# Fitting a nanobody to Thermus Cas2

How do you grip a surface where charged side chains crowd around a few greasy ones? A binder must cover leucine and tyrosine without stranding the polar groups beside them. That is the problem at this largely helical site on the CRISPR-associated endoribonuclease Cas2 from Thermus. All structures and binding effects here are computed, not measured, and may be mistaken.

Target sequence: MAKRLYAVAYDIPDDTRRIKLANLLKSYGERVQLSVFECYLDEKLLEDLRARARRLLDLGQDALRIYPVAGRVEVLGVGPLPSPRELAVV

Starting nanobody: QVQLQESGGGLVQAGGSLRLSCAASGSTYSILNTGWYRQAPGKEREFVAGIKIGGKTDYADSVKGRFTISRDNAKNTVYLQMNSLKPEDTAVYYCAVRVDPGYGGGLSDESGYKYWGQGTQVTVSS

Numbering runs sequentially along each chain, without an antibody scheme. Each round changes the best binder so far, called the incumbent.

## CDR1 and CDR2 around the target's Ser27

Is there any binding benefit from L32W with I53F? None: the pair is a large predicted liability. Binder Ile53 packs against target Ser27 and Tyr28 and shares a backbone hydrogen bond with Ser27, while binder Leu32 only grazes target Arg52. With no reliable pose for the variant, crowding by the aromatic rings is only a guess.

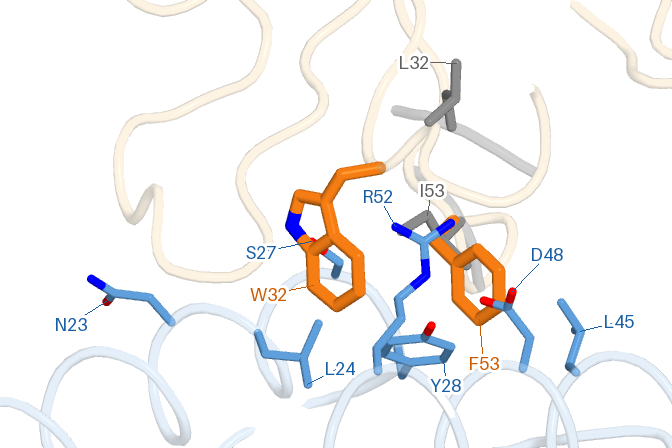
I53F and L32W overlaid on the incumbent's pose near target Ser27, Tyr28 and Arg52, with old side chains gray, new ones orange and target residues blue. Each close-up shows one of several predicted models, with close polar atoms joined by dashes; some don't hold up in repeat predictions, and the text doesn't count them.

Is the N33T, K52E, G104F variant a stronger binder than the incumbent? No, it is predicted to be far weaker. Binder Asn33 hydrogen-bonds to target Ser27, and binder Lys52 to the backbone of target Lys26. Glutamate cannot donate that bond, but the variant's placement is too uncertain to blame one change.

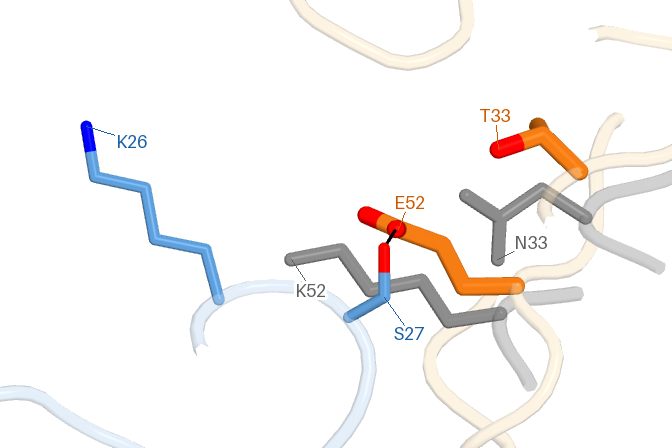
K52E and N33T beside target Lys26 and Ser27.

Do Y29L and I53S make a weaker or stronger partner for the target? Much weaker, the prediction suggests. Binder Tyr29 lies against target Arg52 and hydrogen-bonds to Arg55. Leucine lacks its hydroxyl, and serine offers little of Ile53's nonpolar surface. Either loss could explain why no convincing complex emerges.

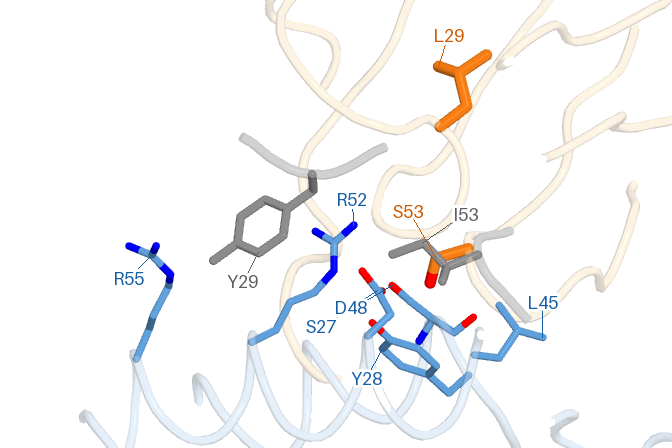
I53S and Y29L overlaid on the incumbent's pose near target Tyr28, Arg52 and Arg55.

Is the S30K, I31L, I53D variant expected to gain or lose affinity? It is expected to lose a great deal, and its pose is unresolved. Binder Ser30 and Ile31 sit by target Lys44, which might repel an incoming lysine. Aspartate also puts a charge where binder Ile53 covers target Tyr28, a potentially costly place to shed water.

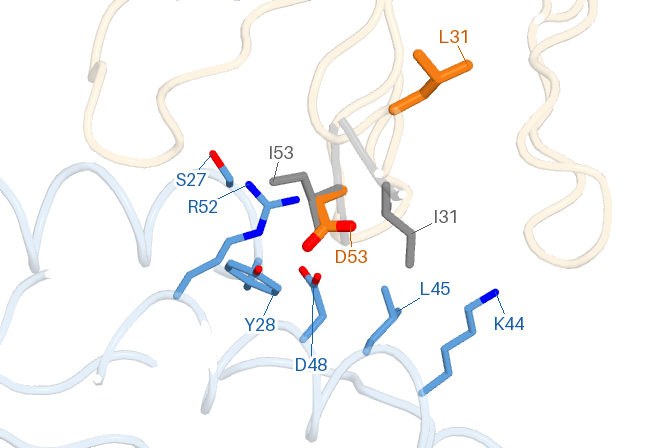
I53D and I31L overlaid on the incumbent's pose near target Tyr28, Lys44 and Leu45.

## CDR3 and its neighboring loops

Should you expect L32F, R98G and P101D to boost binding? No, expect a steep decline, with no dependable pose. Binder Leu32 and Pro101 touch the target only lightly, and Arg98 makes no lasting contact, so lost contacts explain little. Removing proline and adding glycine may loosen CDR3.

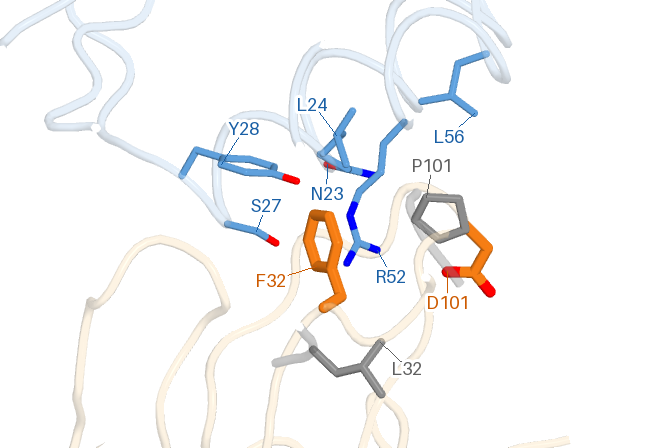
P101D and L32F overlaid on the incumbent's pose near target Asn23, Leu24 and Arg52.

Does binding benefit from K52S, I53E and P101A? No, together they are a heavy predicted liability. Serine probably cannot reach the backbone of target Lys26 as binder Lys52 does, and glutamate brings charge to the packing site on target Tyr28. The model finds no firm pose to separate these effects.

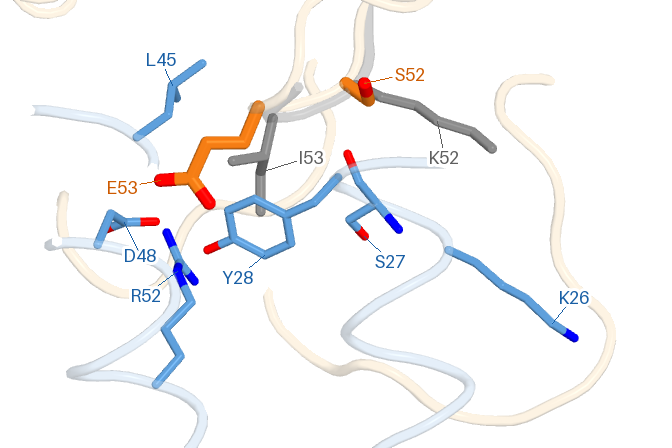
I53E and K52S overlaid on the incumbent's pose near target Lys26, Ser27 and Tyr28.

Does the Y29N, K56V, G104V variant bind more strongly than the incumbent? No, far more weakly in the prediction. Valine cannot keep binder Lys56's salt bridge to target Glu30, and asparagine lacks the ring that Tyr29 lays on target Arg52. Both are plausible causes, though the new arrangement is unknown.

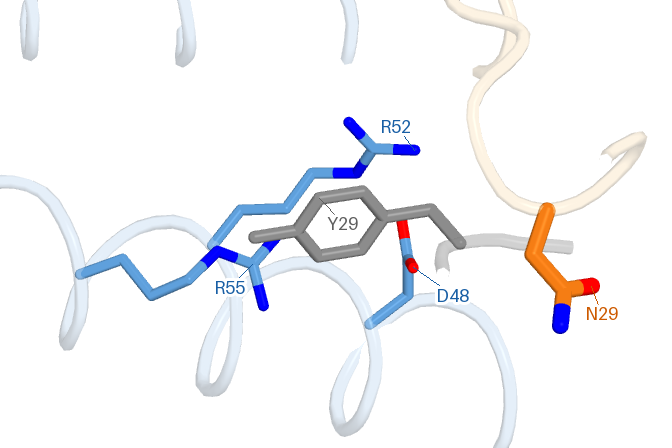
Y29N near target Asp48, Arg52 and Arg55.

## CDR1 and CDR2 along the target's helices

Is the Y29R, I53V variant a weaker or stronger partner? Apparently neither: predicted binding is about level, so the incumbent stays. Binder Arg29 trades tyrosine's contacts for salt bridges to target Glu47 and Asp48, but approaches the like-charged Lys44. Binder Val53 still packs on target Ser27 and Tyr28, without the backbone bond.

Nearby, binder Ile31 lets go of target Lys44, Leu45 and Arg52, while binder Ser30 and Leu32 pick up contacts with that arginine. Gains and losses seem to cancel.

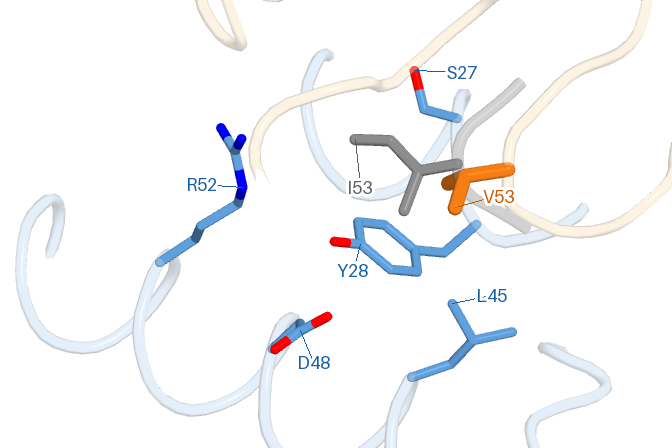
I53V near target Ser27, Tyr28 and Leu45.

Do Y29S, Y103I and G104A raise or reduce the predicted affinity? The predicted affinity falls sharply, and the variant has no trustworthy pose. Serine gives up the broad contact of binder Tyr29 with target Arg52. Binder Tyr103 and Gly104 merely brush target Asn23, so any harm there may come through loop shape.

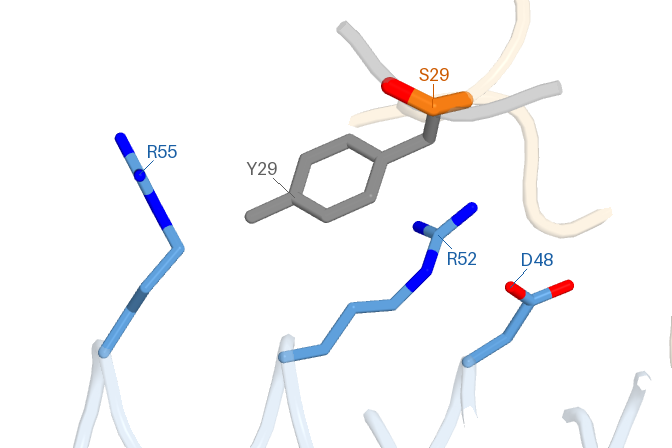
Y29S near target Asp48, Arg52 and Arg55.

Should you expect a binding boost from I53S, G54F and K56Y? No, expect a large drop. Binder Gly54 lies close enough for backbone bonds to target Lys3 and Ser27, so phenylalanine may not fit. The other changes remove Ile53's bulk and Lys56's charge, and the complex cannot be placed with confidence.

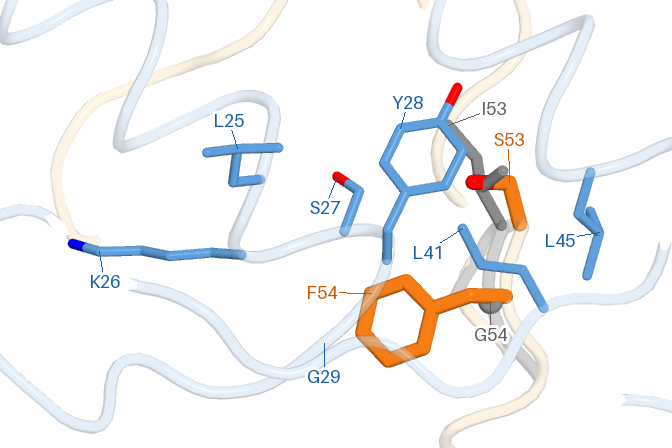
G54F and I53S overlaid on the incumbent's pose near target Ser27, Tyr28 and Leu41.

Do Y29I and I31V offer any binding benefit? None, and the predicted cost is large. Isoleucine cannot reproduce binder Tyr29's hydrogen bond to target Arg55, and valine shortens the side chain resting on target Lys44 and Leu45. Without a settled pose, their separate roles remain open.

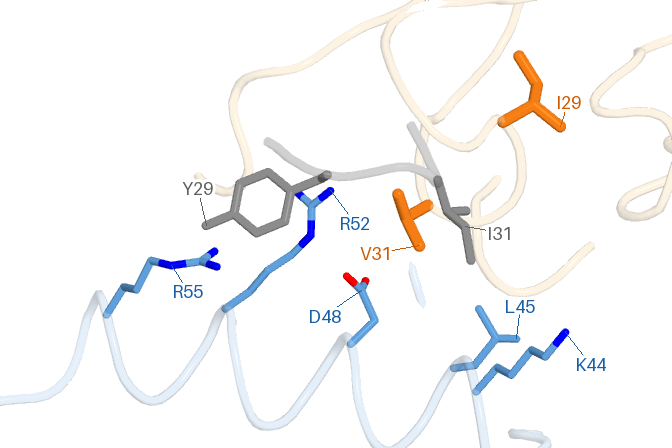
I31V and Y29I near target Lys44, Leu45, Arg52 and Arg55.

## CDR3 near the target's Asn23

Is the G102S, Y103M variant a stronger binder than the incumbent? Yes, it is predicted to be far stronger, and it becomes the incumbent. Binder Ser102 keeps glycine's backbone bond to target Asn23 and adds packing against target Lys20 and Leu56. Binder Met103, like the tyrosine, only skims Asn23.

Binder Pro101 now rests on target Leu24, although binder Ile31 loses its backbone bond to target Arg52. A better-seated CDR3 may explain the gain, but neither change is tested alone.

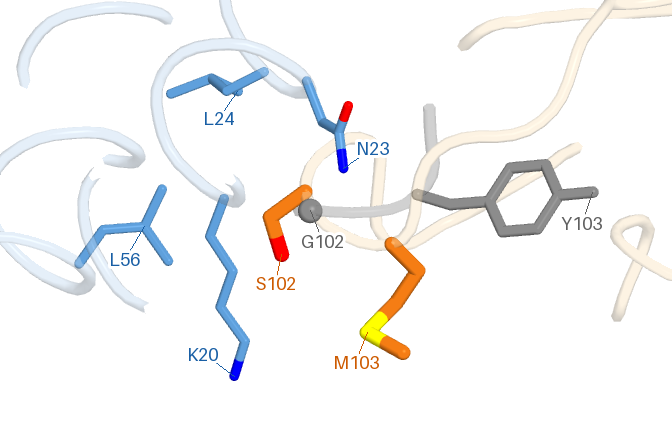
G102S and Y103M near target Lys20, Asn23, Leu24 and Leu56.

Do S30H, N33L and P101Y make a weaker or stronger partner? Far weaker, it appears from the model, which yields no credible pose. In the incumbent, binder Ser30 hydrogen-bonds to target Lys44, and binder Asn33 to target Ser27, a bond that leucine's side chain cannot make. Tyrosine may also overfill Pro101's place against target Leu24 and Arg52.

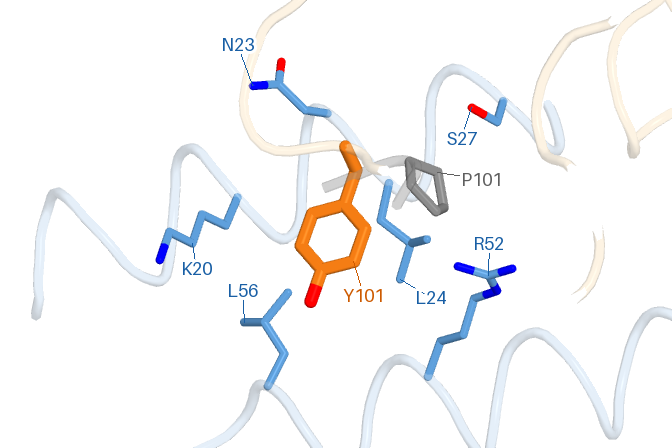
P101Y near target Asn23, Leu24 and Arg52.

Is the Y29S, S102G variant expected to gain or lose affinity? It is expected to lose substantially. Binder Gly102 keeps the backbone bond to target Asn23 but drops the packing on target Lys20 and Leu56. Binder Ser29 holds target Arg52 through a backbone bond in place of ring packing.

The pose shifts, separating binder Ser30 and Ile31 from target Lys44. New contacts, including binder Leu32 against target Leu24 and Ser27, apparently fail to compensate.

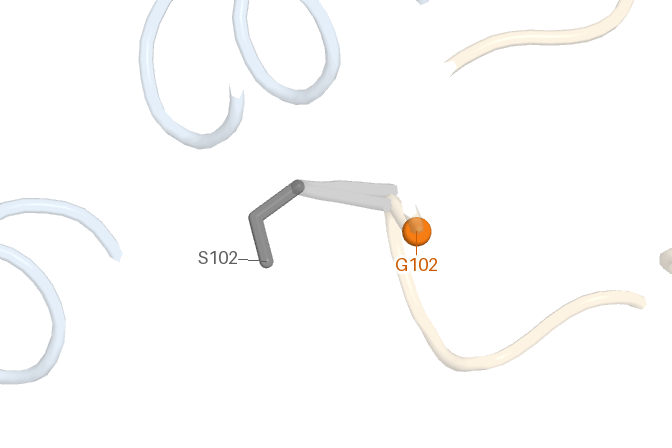
S102G, with the old binder overlaid on the new pose and no target residue near enough to draw.

Should you expect Y29D, S102N and M103T to boost binding? No, expect a severe decline. Aspartate replaces binder Tyr29's ring with negative charge near target Asp48, and asparagine may fit poorly where binder Ser102 meets target Lys20 and Leu56. No clear pose is available to check either idea.

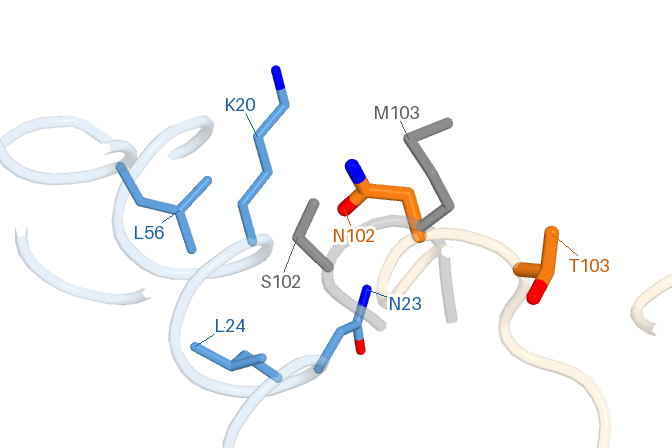
S102N and M103T near target Lys20, Asn23 and Leu56.

## Around the target's Tyr28 and Arg52

Is there a binding benefit from N33D, K52A and G54A? Yes, a predicted benefit, and all three carry forward. Binder Asp33 preserves the hydrogen bond to target Ser27. Binder Ala52 gives up the bond to target Lys26 but still packs on Ser27. Binder Ala54 keeps its backbone bonds to target Lys3 and Ser27 and adds packing on Tyr28.

The pose shifts: binder Ser30 and Ile31 leave target Lys44, binder Leu32 settles against target Leu24 and Arg52, and binder Tyr29 bonds to that arginine through the backbone. Small side chains may allow a snugger fit, though the credit is shared.

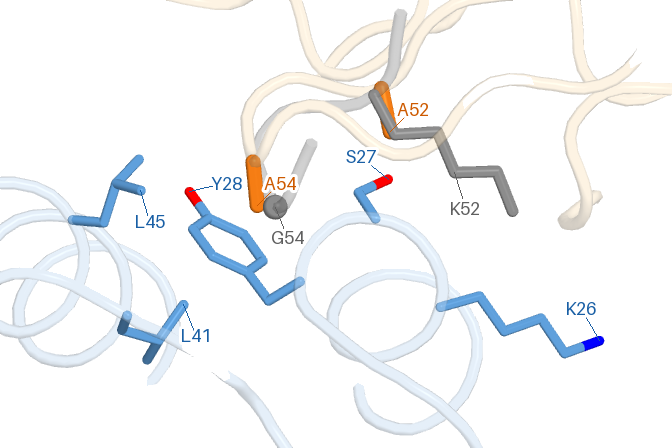
G54A and K52A near target Lys26, Ser27 and Tyr28.

Does the Y29K, S30D, S102G variant bind more strongly than the incumbent? Yes, it is predicted to be stronger, and it takes over. Binder Lys29 retains the backbone bond to target Arg52, which binder Asp30 barely reaches. Binder Leu32 gains packing on target Tyr28, while binder positions 102 and 103 lose their backbone bonds to target Asn23.

These contacts do not clearly explain the gain. S102G has now appeared in both a predicted loss and a predicted gain, so its effect cannot be read apart from the accompanying changes.

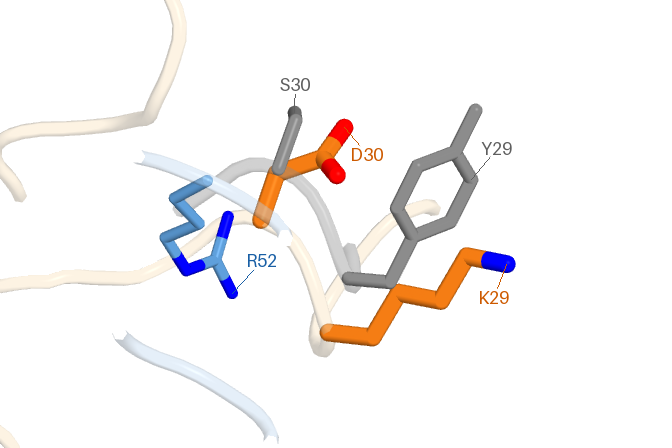
Y29K and S30D beside target Arg52.

## What the target asks of a binder

That incumbent is the best design overall, with a confidently modelled interface and far better predicted binding than the start. It carries Y29K, S30D, N33D, K52A, G54A and Y103M.

Final nanobody: QVQLQESGGGLVQAGGSLRLSCAASGSTKDILDTGWYRQAPGKEREFVAGIAIAGKTDYADSVKGRFTISRDNAKNTVYLQMNSLKPEDTAVYYCAVRVDPGMGGGLSDESGYKYWGQGTQVTVSS

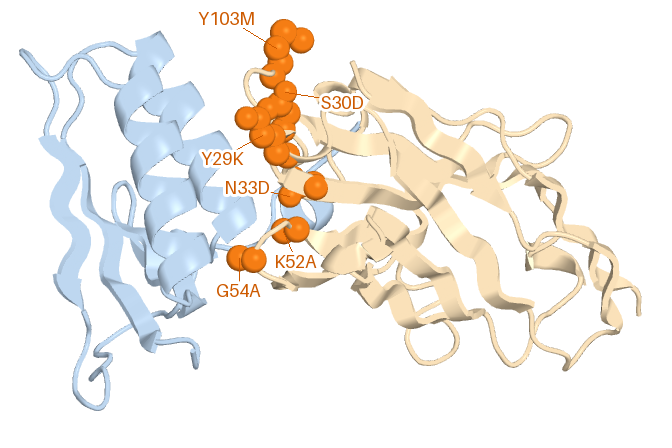
The whole final complex, with the target pale blue, the binder pale orange and side chains that differ from the start as orange spheres.

The predictions favor a close fit around target Ser27 and Tyr28. On the binder, that means a branched hydrophobic residue at 53, alanines at 52 and 54, and a short hydrogen-bonding side chain at 33. Binder Leu32 extends the packing across target Leu24, Tyr28 and Arg52.

Around this core, they favor complementary charges: binder Lys56 with target Glu30, and binder Asp100 with target Arg52 and Arg55. Binder position 29 accommodates tyrosine or a long positive side chain, and finally holds target Arg52 through the backbone. Binder Phe47 and Ser108 also rest against target Arg85, although neither is varied.

The predictions discourage aromatic bulk at binder positions 32, 53 and 54, serine or acids at 53, shorter side chains at 29, and replacing Lys56 or Pro101. Every round combines changes, so these preferences are inferences from combinations.